Designing a minibinder for a DUF1722 domain-containing protein

Target sequence: MIRTNRLEMARNVYAIINRYHEPGNHRRSLRKVWQHYVYPIYPMSLRTMMELLRIAREHQSPGEIPPGLYPLFEEWDKKRTPYTI

Starting binder: SAELRYALLALALFRRRVFSEIDEARESLGPEAAREEIKSLARTGIEVLESYMKRIEALGAAGGDPERVRAIKEEIERQKRELREVIARESQ

Here is the predicted structure of the unmutated complex.
């Protein structure tokens, strides 16, 4: 149970990071994405998240972003495209 | 459904994102530009929340848990009120 849930959680965290982390964008740094996207869903330290990302990369298959986040963020991004300013 | 299960968390994440962007505008722009950007961000937040309300209502109509749907709708309205207050404050 815990090992199966831990791997699935690791893959889901990997999917969240893959989608939202933008190197060079301070609003989307790894720490910011951990703080705003990962921690509220999966409470864990930044160090623990980094370990889970290492594990998930070994499987080379991201999991799923939790359902229900997509409509809010997609609509927001659509309305606040970065190139409008 | 899984979408209803995560909806309150999704709303908390969204609120955090919107207020983080408001805070960044306040810190990075001059006072007048910040007021206009903050109002723009809050208005966008309200629009997104209104679209999400329609989605939640559709999930309720499709057999979603009525108690959860009600709680989610209440949170959407609370966040909209909060953002309207932001707009009013920046309009002073």
């Amino acid at each position: 149970m815990i090992r199966t849930n831990r791997l699935e959680m690791a893959r889901n965290v990997y999917a969240i990071i893959n989608r939202y982390h933008e190197p060079g964008n301070h609003r989307r740094s790894l720490r910011k994405v951990w703080q705003h996207y990962v921690y509220p869903i999966y409470p864990m330290s930044l160090r623990t998240m980094m370990e889970l990302l290492r594990i998930a990369r070994e499987h080379q298959s991201p999991g799923e972003i939790p359902p229900g986040l997509y409509p809010l963020f997609e609509e927001w991004d659509k309305k606040r495209t970065p190139y409008t300013i | 459904s899984a979408e209803l299960r995560y909806a309150l968390l999704a709303l908390a994440l969204f609120r955090r994102r919107v207020f983080s962007e408001i805070d960044e505008a306040r810190e990075s722009l001059g006072p007048e530009a910040a007021r206009e950007e903050i109002k723009s961000l809050a208005r966008t937040g309200i629009e997104v929340l209104e679209s999400y309300m329609k989605r939640i209502e559709a999930l309720g109509a499709a057999g979603g848990d009525p108690e959860r749907v009600r709680a989610i709708k209440e949170e959407i309205e609370r966040q909209k009120r909060e953002l309207r207050e932001v707009i009013a404050r920046e309009s002073q």

Every structure and binding outcome here is a computed prediction, and none has been measured.

1. Problem: What happens when binder arginine 5 goes to glutamate, leucine 41 to methionine and leucine 49 to histidine? Solution: The variant ranks far higher and becomes the incumbent, carrying all three mutations forward. Met41 keeps the target's Trp76 but loses its Arg80, His49 grazes its Leu72, and position 5 has no lasting contact. Elsewhere, binder Leu13 gains target Tyr70, and binder Ser20 hydrogen-bonds to target Gln35. No single mutation can be credited.

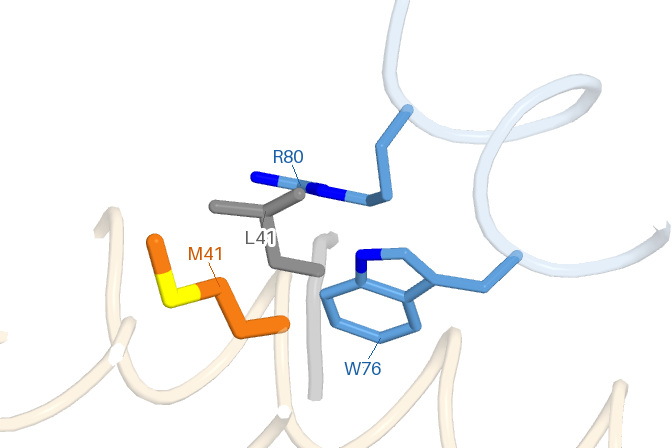
Leucine 41 to methionine near target Trp76 and Arg80, with the old side chain gray, the new one orange and target residues blue. Only one of the repeated predictions is pictured each time, with dashes for its possible hydrogen bonds; the text goes by what most predictions agree on, which may be fewer bonds.

2. Problem: How does the incumbent respond to leucine 13 to glutamine, arginine 16 to isoleucine and glutamate 47 to lysine? Solution: It ranks far worse, with no reliable bound arrangement. Leu13 had nestled among the target's Pro40, Ile41, Leu69, Tyr70 and Phe73, Arg16 against its Pro40, and Glu47 had paired with its Lys79. Polarity in a greasy patch and lysine facing lysine are both plausible causes.

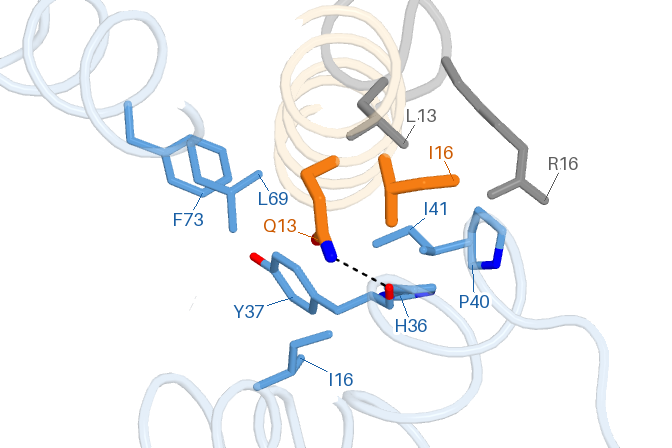
Leucine 13 to glutamine and arginine 16 to isoleucine near target Pro40, Ile41, Leu69 and Phe73.

3. Problem: What about phenylalanine 14 to serine, arginine 17 to glycine and glutamate 21 to proline? Solution: This is a poorer predicted binder, and it docks differently. Phe14 gives up the target's Leu72, Phe73 and Trp76, while positions 17 and 21 lose salt bridges to its Asp77 and Arg27. Pro21 lands by target His21 and Pro23. Glycine and proline may also unsettle the first helix.

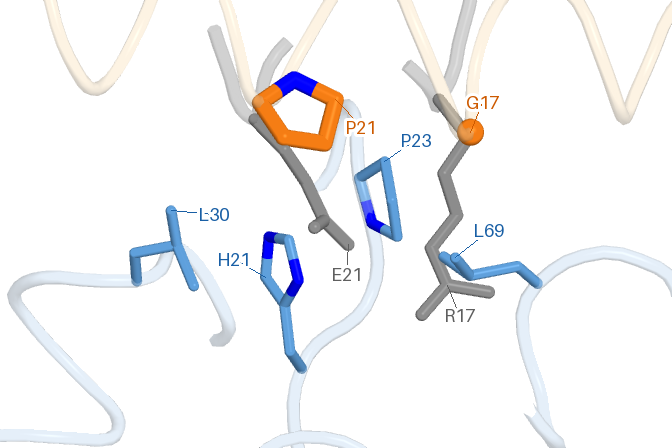
Arginine 17 to glycine and glutamate 21 to proline near target His21, Pro23 and Leu69, with the old binder superimposed on the new pose.

4. Problem: What does alanine 10 to glutamate do? Solution: It is predicted to diminish binding sharply. Ala10 rests on the target's Leu69, whereas the variant finds no convincing placement. This snug, nonpolar spot probably cannot house a larger, charged group.

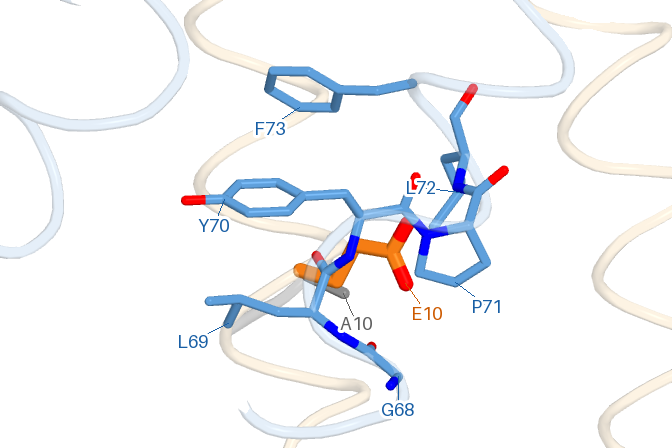
Alanine 10 to glutamate near target Leu69, Leu72 and Phe73, with the variant overlaid on the earlier pose.

5. Problem: How does serine 51 to glutamine fare? Solution: It ranks much lower. Serine only brushes the target's Glu75, while glutamine lies against it and hydrogen-bonds to target Lys79. These added contacts do not explain the drop.

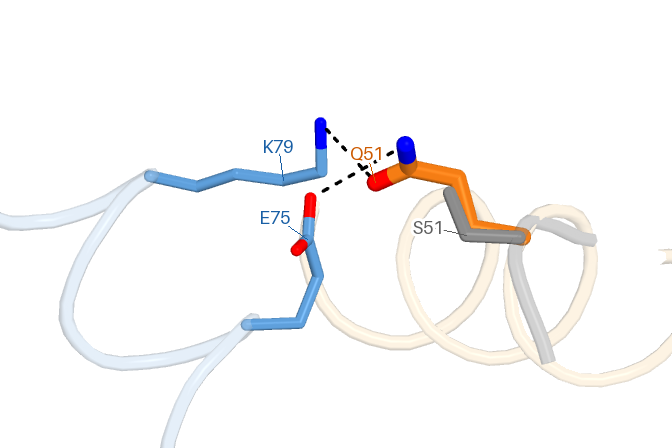
Serine 51 to glutamine beside target Glu75 and Lys79.

6. Problem: What comes of glutamate 47 to asparagine? Solution: It is predicted to be harmless, ranking about level, and the incumbent stays. A hydrogen bond replaces the salt bridge to target Lys79, and the packing there persists, suggesting that the negative charge is dispensable.

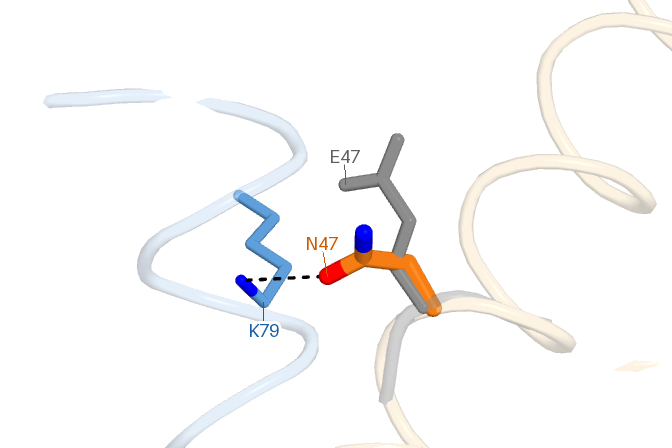
Glutamate 47 to asparagine beside target Lys79.

7. Problem: What follows from tyrosine 6 to phenylalanine, leucine 9 to glutamine and arginine 17 to lysine? Solution: The variant is a much poorer predicted binder. Position 6 shifts from the target's Pro66 to its Leu69, which position 9 leaves. Lys17 retains the bonds to target Tyr37 and Asp77, but binder Leu13, Arg16 and Ser20 all shed contacts. The first helix may sit less well, though the cause is not isolated.

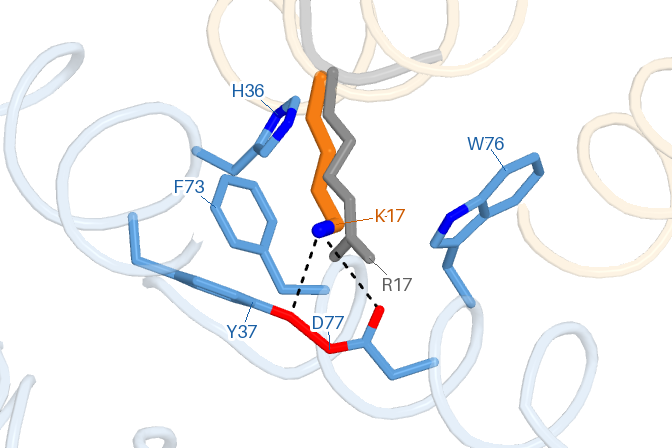
Arginine 17 to lysine among target His36, Tyr37, Phe73, Trp76 and Asp77.

8. Problem: How do arginine 16 to lysine, serine 28 to lysine and glutamate 74 to alanine compare with the incumbent? Solution: Together they rank lower. Lys16 only skims target Pro40, where arginine packed, and bonds to the target's Tyr37, Gln35 and Arg27 vanish elsewhere. Positions 28 and 74 have no steady target contact before or after, making position 16 the likeliest, though unproven, cause.

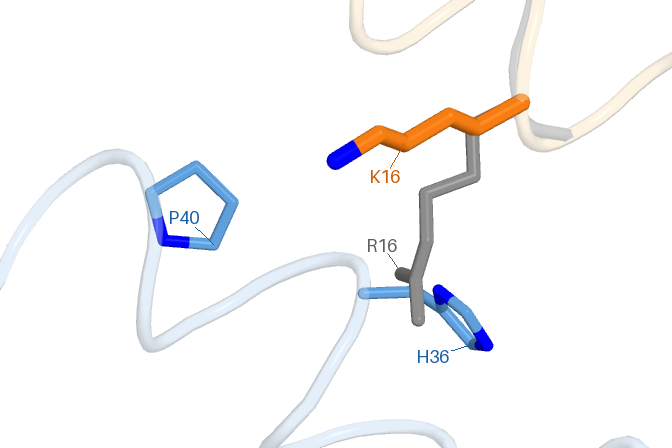
Arginine 16 to lysine near target His36 and Pro40, with the old binder superimposed on the new pose.

9. Problem: What is the effect of glutamate 21 to lysine? Solution: It is predicted to be very harmful. Lysine still lies on the target's Trp76 but loses the hydrogen bond to it and the salt bridge to target Arg27. Binder Glu24 also parts from target Lys32. Lysine cannot accept tryptophan's hydrogen bond, and nearby positive charges may repel it.

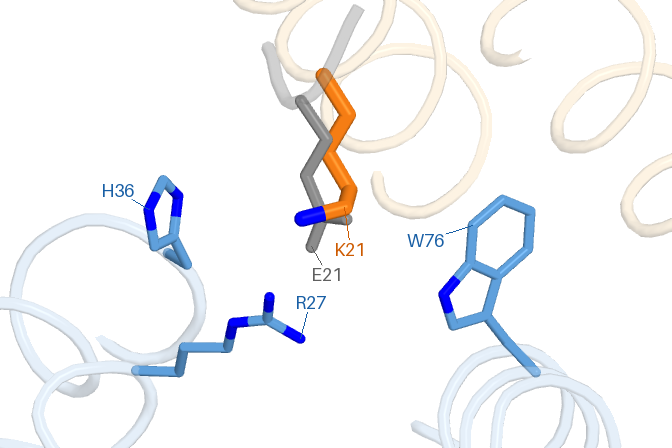
Glutamate 21 to lysine near target Arg27, His36 and Trp76.

10. Problem: What if alanine 10 goes to glycine, glutamate 36 to arginine and histidine 49 back to leucine? Solution: The design ranks worse. Gly10 only grazes target Leu69, where alanine packed. Position 36 stays clear of the target, and position 49 still just brushes its Leu72. Losing alanine's methyl group may cost packing and helix stability, but the round cannot separate the mutations.

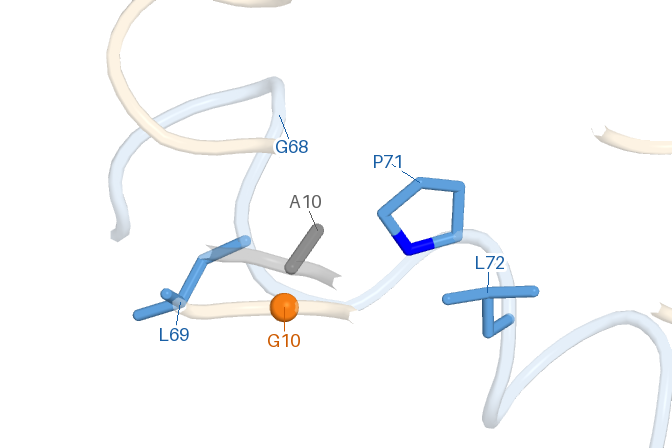
Alanine 10 to glycine near target Leu69 and Leu72.

11. Problem: Where do arginine 17 to glutamine, glutamate 37 to lysine and valine 48 to phenylalanine lead? Solution: The variant ranks far lower and has no dependable docking position. Arg17 and Glu37 had formed salt bridges with the target's Asp77 and Arg80, and Val48 had fitted among its Leu72, Glu75, Trp76 and Lys79. Lost charge pairing or crowding could be responsible.

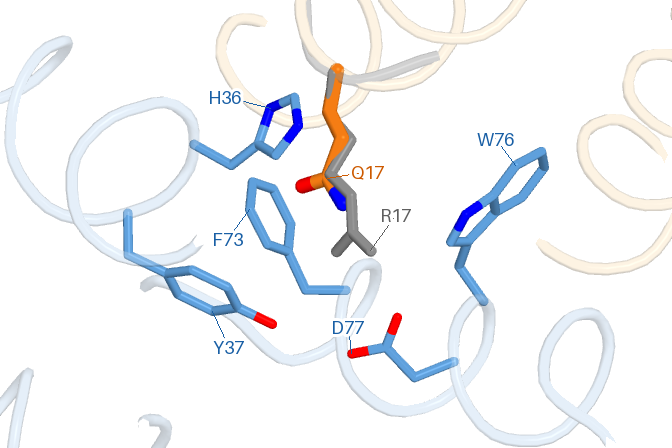
Arginine 17 to glutamine near target Tyr37, Phe73 and Asp77, with the variant overlaid on the earlier pose.

12. Problem: How does leucine 13 to glutamate perform? Solution: It is predicted to diminish binding greatly. Glutamate keeps the target's Pro40 but loses its Ile41, Leu69, Tyr70 and Phe73. This hydrophobic patch appears to disfavor a charge, consistent with the polar substitution in round 2.

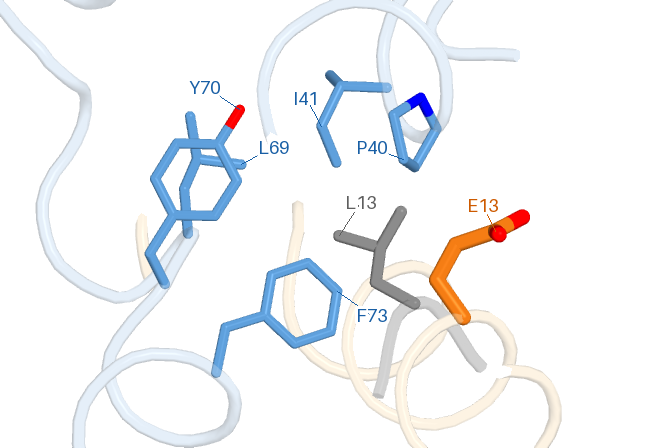
Leucine 13 to glutamate near target Pro40, Ile41, Leu69, Tyr70 and Phe73.

13. Problem: What does leucine 9 to glutamine do alone? Solution: It is predicted to boost binding, and the variant becomes the incumbent. Gln9 still packs against target Leu69. Binder Arg16 gains a hydrogen bond to the backbone of target Gln35, and binder Met41 reaches target Arg80, although the bonds to target Tyr37 and Arg27 lapse. A subtle reseating may explain the gain. Round 7's drop therefore seems to involve its other mutations.

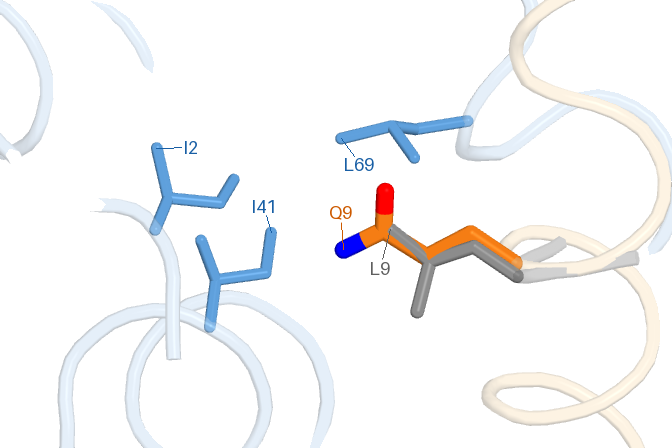
Leucine 9 to glutamine near target Ile2, Ile41 and Leu69.

14. Problem: What happens with leucine 13 to tyrosine? Solution: It ranks far below the new incumbent. The ring touches the target's Ile41, Leu69 and Phe73 but loses its Pro40 and Tyr70, and binder Tyr6 and Gln9 come off target Leu69. The site seems to need leucine's size and shape as well as its nonpolar character.

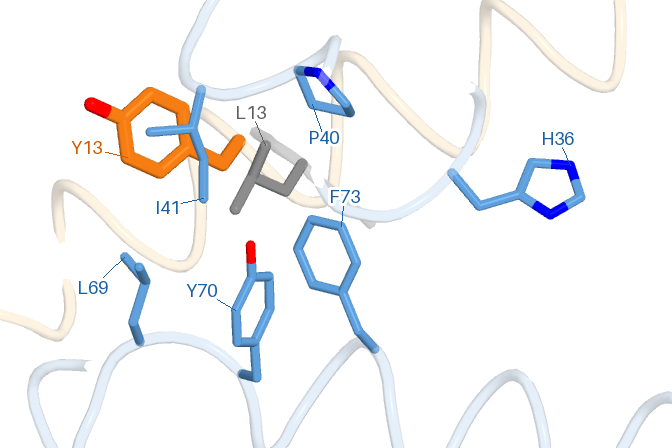
Leucine 13 to tyrosine near target Pro40, Ile41, Leu69, Tyr70 and Phe73.

15. Problem: What about alanine 2 to glutamate, glutamate 21 to glycine and glutamate 47 to tryptophan? Solution: The result is a far poorer predicted binder. Glu2 settles against the target's Pro67 and Trp47 keeps its Lys79, but Gly21 abandons its Trp76, and both hydrogen bonds to its Gln35 disappear. Round 9 makes losing Glu21 the leading suspect.

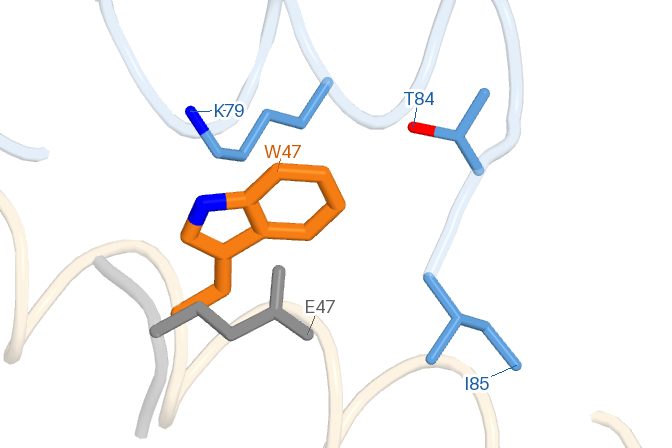
Glutamate 47 to tryptophan near target Lys79, Thr84 and Ile85.

16. Problem: How does glutamine 9 to asparagine turn out? Solution: It ranks much worse. Asn9 loses target Leu69, and binder Arg16 lets go of target Gln35 and Pro40. Leucine and glutamine can both reach target Leu69, so the shorter reach of asparagine, or its weaker preference for helices, may be the trouble.

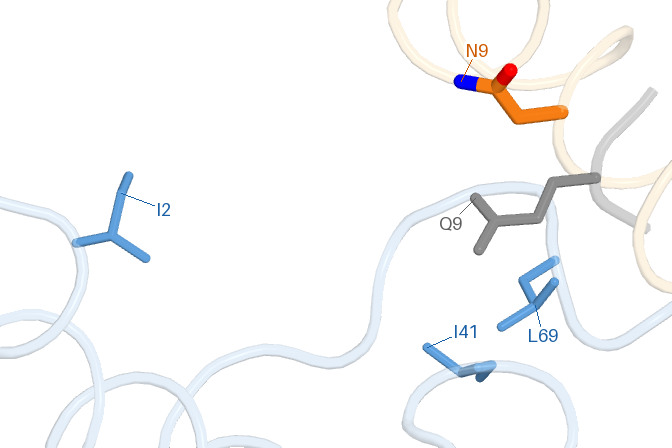
Glutamine 9 to asparagine near target Ile2, Ile41 and Leu69.

17. Problem: What does alanine 33 to lysine do? Solution: It leaves the ranking about unchanged, and the incumbent stands. Neither side chain holds a contact with the target, which probably explains the tolerance.

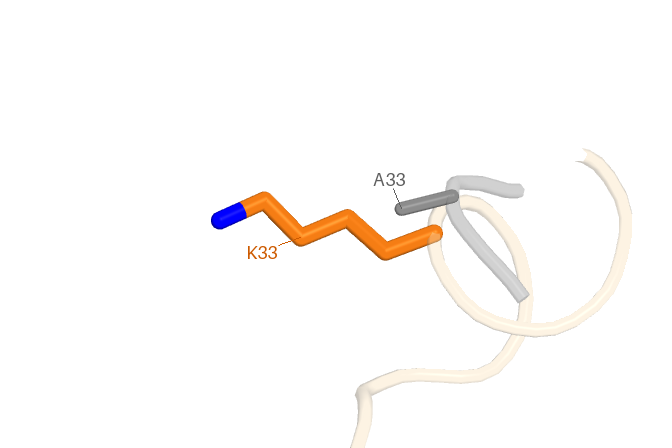
Alanine 33 to lysine, with no target residue near enough to draw.

The best design is the round 13 incumbent, which ranks far above the start and has a confidently predicted interface. It carries arginine 5 to glutamate, leucine 9 to glutamine, leucine 41 to methionine and leucine 49 to histidine.

Final binder: SAELEYALQALALFRRRVFSEIDEARESLGPEAAREEIKSMARTGIEVHESYMKRIEALGAAGGDPERVRAIKEEIERQKRELREVIARESQ

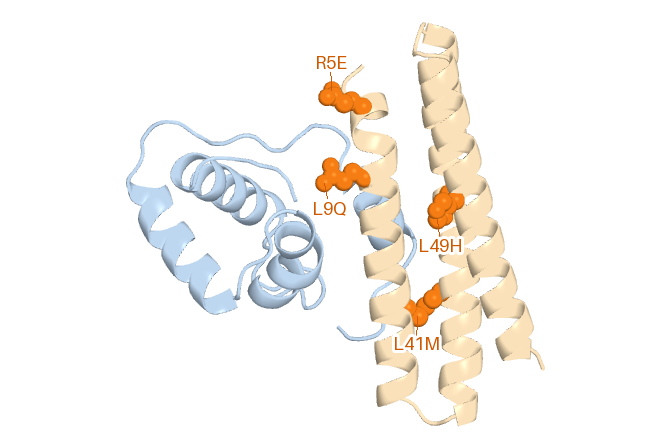
The final complex, with the target pale blue, the binder pale orange and side chains that differ from the start as orange spheres.

The predictions favor two binder helices covering the target's hydrophobic Pro40, Leu69, Leu72, Phe73 and Trp76. On the first helix, they favor small alanine at 10, leucine at 13 and glutamine at 9, with Phe14 lying across the target's aromatic rings. On the second, Met41, Thr44 and Val48 pack around target Trp76, though none is tested alone.

Around this core, the predictions favor glutamate at binder position 21, hydrogen-bonded to target Trp76. The best design also pairs its Arg17, Glu24 and Glu37 with the target's Asp77, Lys32 and Arg80, and holds target Gln35 through Arg16 and Ser20. Binder position 47 tolerates asparagine, and position 33 lysine. The predictions argue against glutamate at binder positions 10 or 13, tyrosine at 13, asparagine at 9, lysine at 21 and glutamine at 51, where extra contacts accompany a much lower rank.